The binder covers a helical stretch of a YciI family protein from Micrococcaceae, rich in acidic side chains, along with the loops beside it.

Target sequence: MFVVSITYTSPGELVASHRPAHVEWLKAAFARGSLDLAGSKSTKDRGLLLTTHSDRESLEAELDQDPYRIHNVATHTITEFDATMTSRRWPRPDSVQ

The starting design is an 87-residue minibinder: SLASMSIDELLARMQSKVAELERLAQSSDPKDREAGELTAVEINEIRAELRQKRLAQILSPERKAAIRQALEEAREVVQRQIALLRQ

All structures and binding outcomes here are computed predictions, with no experiment behind them. Each candidate makes one or more swaps in the template, the best design so far. Target residues are always labelled as such; all others belong to the binder.

## Candidate 1

Problem: What is the predicted verdict on E to Y at position 45, in helix 2?

Solution: Beneficial. Like E45, Y45 rests against target I70, and an aromatic ring probably suits that nonpolar side chain better than a carboxylate does. Although R47 and R68 lose their salt bridges to target D64 and E57, respectively, Y45 joins the template.

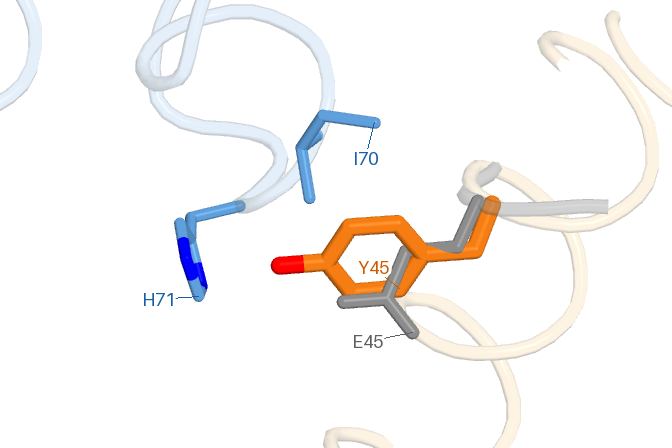
E to Y at position 45 beside target I70 and H71, with the old side chain gray, the new one orange and target residues blue. In every panel, a dashed line is a polar contact in that particular model; the text counts only contacts that most of the models share.

## Candidate 2

Problem: Does N to D at position 44, in helix 2, strengthen predicted binding?

Solution: No, it gets far weaker. N44 lies against target I70 and hydrogen-bonds to target N72 and the backbone of target R69 and I70. The variant cannot be placed reliably, plausibly because aspartate lacks the amide's hydrogen-bond donor.

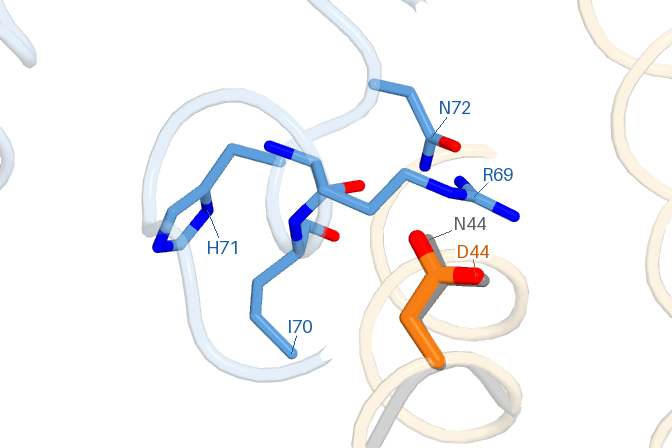
N to D at position 44, overlaid on the template's pose, with target R69, I70, H71 and N72.

## Candidate 3

Problem: Is binding predicted to be tighter or looser after R to D at position 54, in helix 2?

Solution: Neither, really. R54 forms a salt bridge with target E57, whereas D54 finds no lasting partner. The R47 and R68 bridges return, perhaps compensating. The template keeps R54.

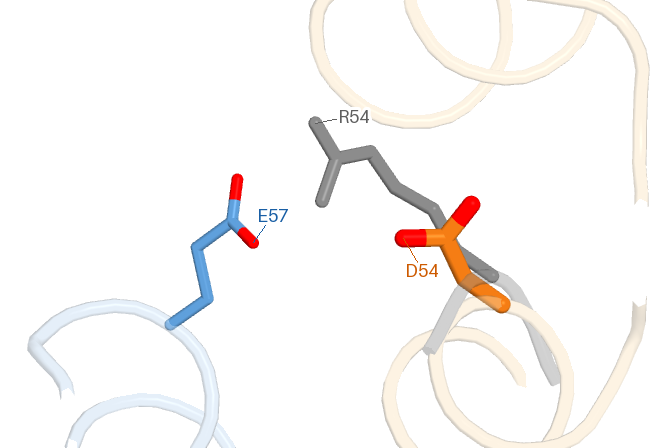
R to D at position 54, with target E57.

## Candidate 4

Problem: What is the computed verdict on L to M at position 55, in helix 2?

Solution: Neutral. L55 only grazes target E57, S58 and A61, while the longer methionine settles against them. That closer fit brings no clear gain, so the template stands.

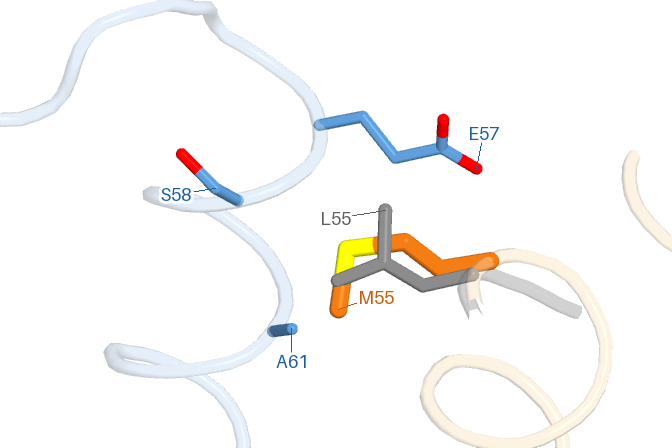
L to M at position 55, with target E57, S58 and A61.

## Candidate 5

Problem: Do R to H at position 47 and Q to M at position 52, both in helix 2, strengthen modelled binding?

Solution: No, it weakens sharply. In the template, R47 sits near the like-charged target R69, and Q52 brushes target A61 and Q65. The variant has no dependable placement, and neither swap can be singled out.

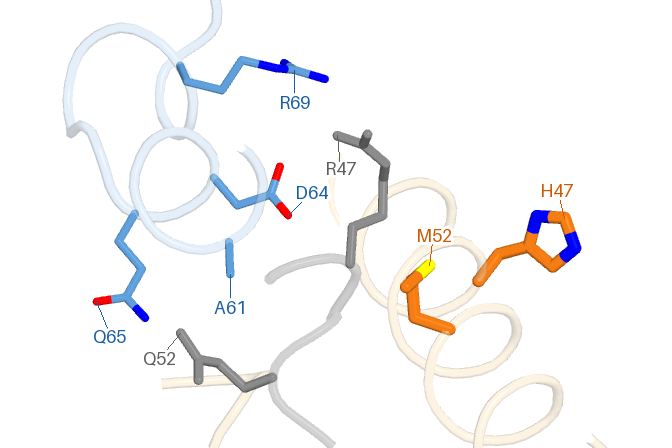
R to H at position 47 and Q to M at position 52, overlaid on the template's pose, with target A61, D64, Q65 and R69.

## Candidate 6

Problem: Is tighter or looser binding expected after A to R at position 12, in helix 1?

Solution: Neither, really. Both side chains lack a consistent target contact, which probably explains the indifference. The template keeps A12.

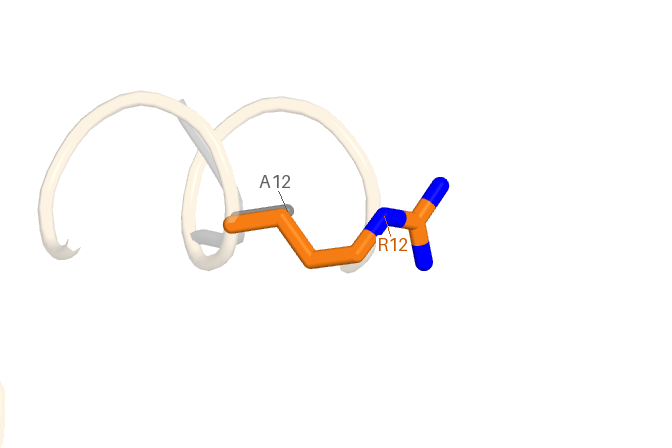
A to R at position 12, with no target residue near enough to draw.

## Candidate 7

Problem: What is the predicted verdict on R to S at position 75 with R to Q at position 86, both in helix 3?

Solution: Detrimental. Position 75 skims target R69 either way. R86 leans on target N72 and hydrogen-bonds to target S10 and the backbone of target H71 and N72, while Q86 merely grazes target T9, S10 and N72. Those lost bonds are a plausible cause, though the pair leaves this unsettled.

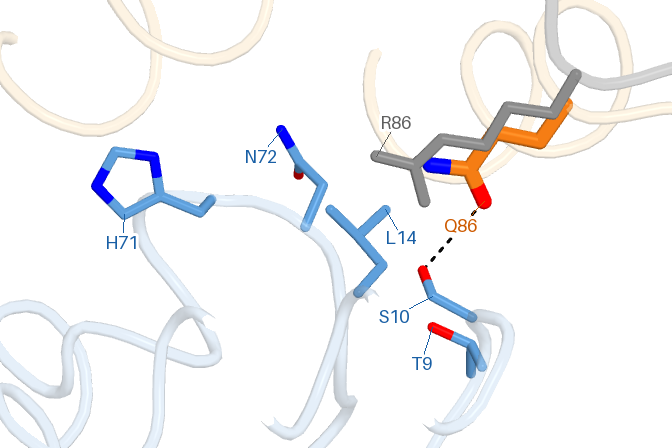
R to Q at position 86, with target T9, S10, L14, H71 and N72.

## Candidate 8

Problem: Does R to E at position 51, in helix 2, strengthen predicted binding?

Solution: No, it becomes much weaker. R51 lies across target E60, A61 and D64, forming salt bridges with the acids. Glutamate probably repels those carboxylates, and no convincing bound arrangement emerges.

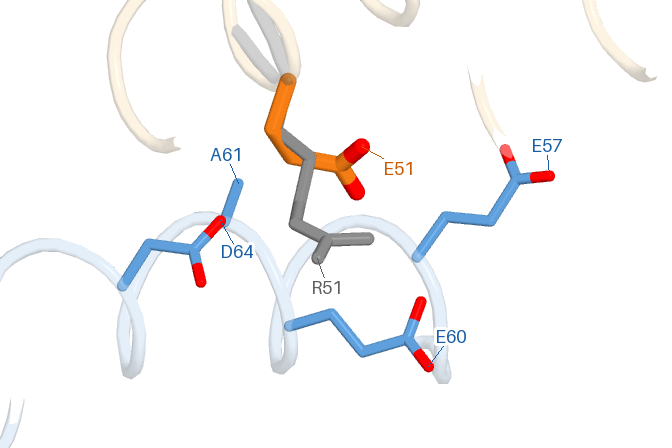
R to E at position 51, overlaid on the template's pose, with target E57, E60, A61 and D64.

## Candidate 9

Problem: Is modelled binding tighter or looser after R to K at position 51?

Solution: Neither, really. K51 loses target E60 but still touches target A61 and bridges to target D64, as R47 now does too. Positive charge seems sufficient in this setting. The template keeps R51.

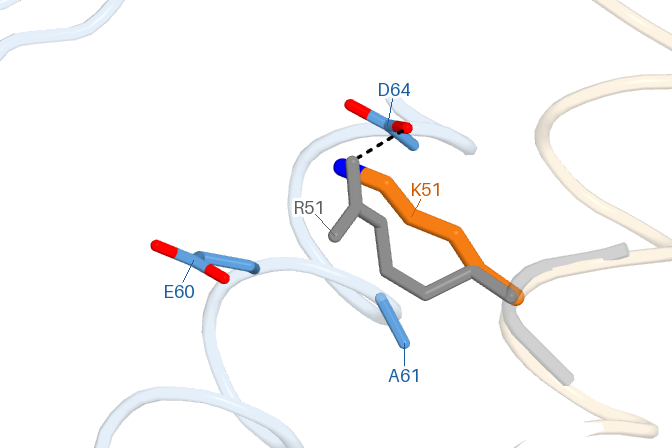
R to K at position 51, with target E60, A61 and D64.

## Candidate 10

Problem: What is the computed verdict on E to Y at position 37 with V to I at position 41, both in helix 2?

Solution: Strongly detrimental. Position 37 has no stable target contact before or after, and position 41 stays against target H71. The contacts do not explain the drop.

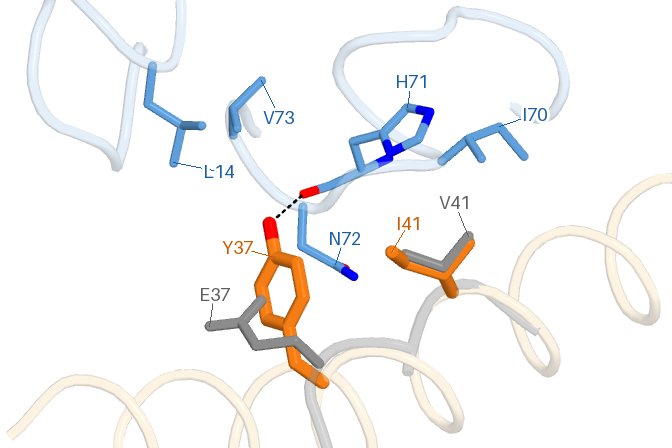
E to Y at position 37 and V to I at position 41, with target L14 and I70 to V73.

## Candidate 11

Problem: Do R to M at position 54 and L to M at position 55 strengthen predicted binding?

Solution: Yes, greatly. M54 trades a salt bridge with target E57 for packing against it, and M55 fits against target E57, S58 and A61, which L55 only brushes. Target E57 also gains a bridge from R51 and packing from R68, though R51 now nears the positive target R69. Since M55 alone is neutral, the gain seems to need M54, by itself or in partnership. Both enter the template.

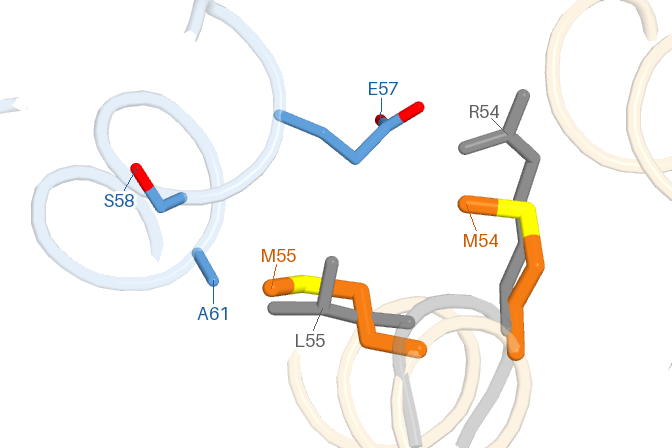
R to M at position 54 and L to M at position 55, with target E57, S58 and A61.

## Candidate 12

Problem: Is tighter or looser binding expected after N to T at position 44?

Solution: Far looser, with no reliable placement. Threonine is polar but shorter and branched, so it probably cannot reproduce N44's hydrogen bonds to target R69, I70 and N72. Together with the aspartate result, this suggests that both reach and donor chemistry matter.

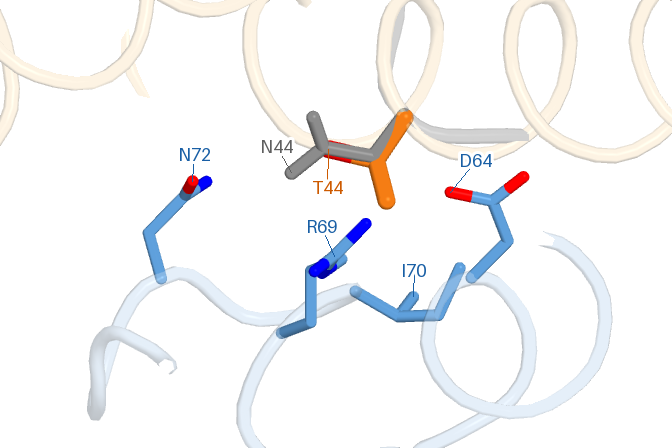
N to T at position 44, overlaid on the template's pose, with target D64, R69, I70 and N72.

## Candidate 13

Problem: With M54 and M55 present, what is the predicted verdict on R to K at position 51?

Solution: Strongly detrimental. R51 bridges target E57 and D64; K51 bridges target E60 and D64 and retains packing only against target A61. M54 and R68 also stop packing against target E57. Lysine's earlier tolerance does not carry over, perhaps because this arrangement needs arginine's broad guanidinium group.

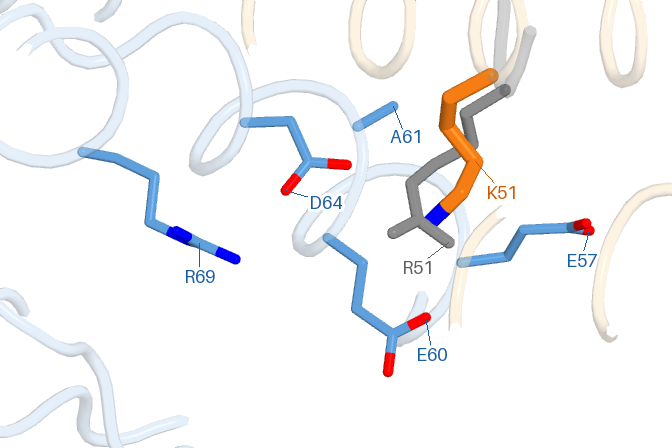
R to K at position 51, with target E57, E60, A61, D64 and R69.

## Candidate 14

Problem: Does R to Q at position 86, by itself, strengthen computed binding?

Solution: No, it falls steeply. The hydrogen bonds to target S10, H71 and N72 give way to glancing contacts with target T9, S10 and N72. Glutamine is probably too short to span these loops.

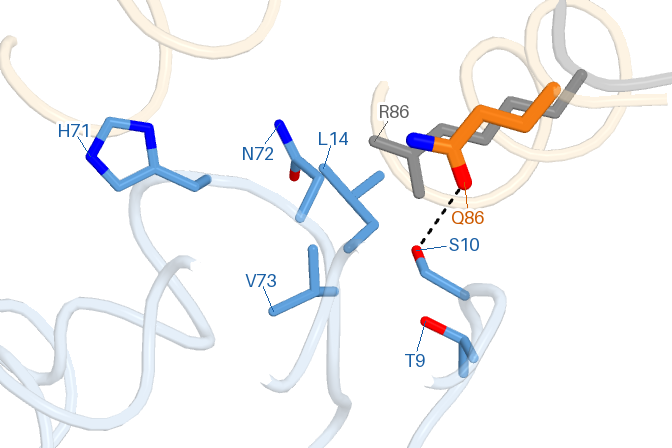
R to Q at position 86, with target T9, S10, L14 and H71 to V73.

## Candidate 15

Problem: Is predicted binding tighter or looser after M to A at position 55?

Solution: Much looser. A55 loses the contacts with target E57, S58 and A61, and target E57 also loses its R51 bridge and R68 packing. Methionine's bulk appears to support the whole cluster.

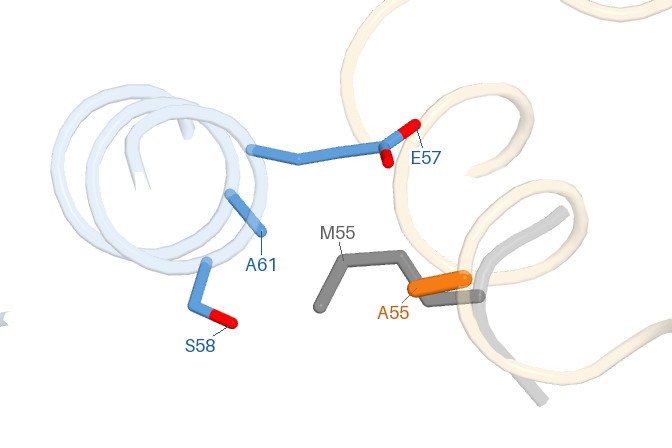
M to A at position 55, with target E57, S58 and A61.

## Candidate 16

Problem: What is the modelled verdict on R to N at position 68, in helix 3?

Solution: Strongly detrimental. R68 presses against target E57 and pairs with its charge; the short, neutral asparagine does neither. R51's bridge and M54's contact with that glutamate also vanish, suggesting that these interactions depend on one another.

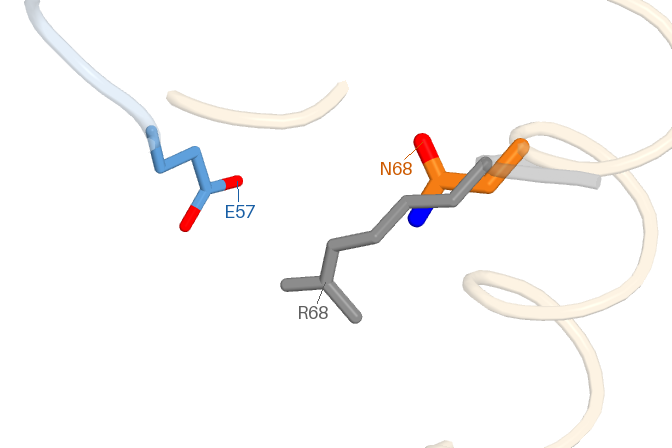
R to N at position 68, with target E57.

## Candidate 17

Problem: Does V to I at position 41, by itself, strengthen predicted binding?

Solution: No, it stays about the same. Either branched side chain rests on target H71, and the template keeps V41. This hints that candidate 10 suffers from Y37 or from the combination, although the templates differ.

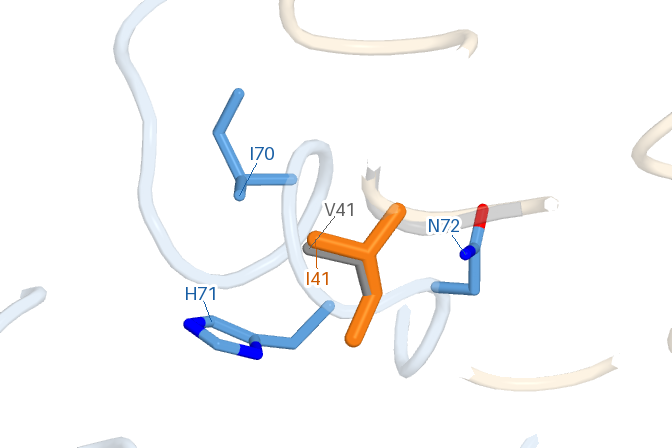
V to I at position 41, with target I70, H71 and N72.

## Candidate 18

Problem: Is tighter or looser binding expected after I to Q at position 82, in helix 3?

Solution: Far looser. Q82 meets target N72 as I82 does, but R86 stops packing there. The firmer, nonpolar isoleucine may help hold that arginine in place.

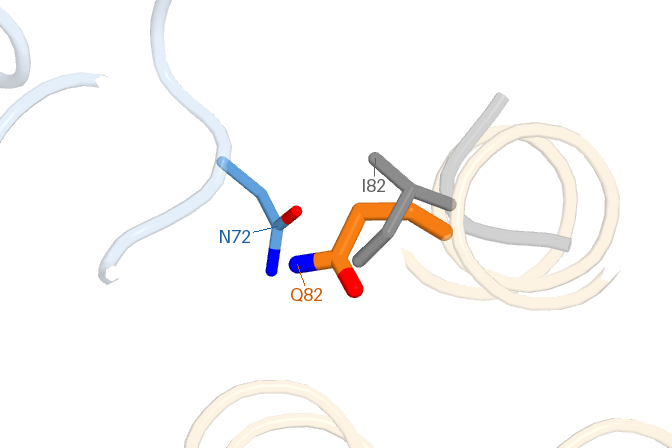
I to Q at position 82, with target N72.

## What this target wants

The best design is candidate 11, which carries Y45, M54 and M55 and is predicted to bind far better than the start.

Final sequence: SLASMSIDELLARMQSKVAELERLAQSSDPKDREAGELTAVEINYIRAELRQKMMAQILSPERKAAIRQALEEAREVVQRQIALLRQ

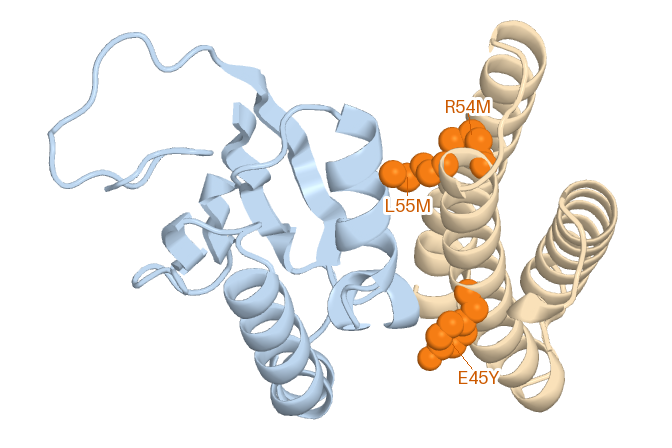
The final complex, with the target pale blue, the binder pale orange and side chains changed from the start as orange spheres.

Along the target's acidic helix, the predictions favor arginine at positions 51 and 68, with methionines at 54 and 55 together. All converge on target E57, and R51 also bridges to target D64.

Around target R69 to N72, they favor asparagine at 44 and arginine at 86 for hydrogen bonds that include the target's backbone. Packing comes from tyrosine at 45, isoleucine at 82 and valine or isoleucine at 41.

The predictions argue against acids at 44 or 51, shorter side chains at 44, 55, 68 or 86, and glutamine at 82. They also disfavor H47 paired with M52, and Y37 paired with I41. Once both methionines are present, even lysine at 51 is best avoided.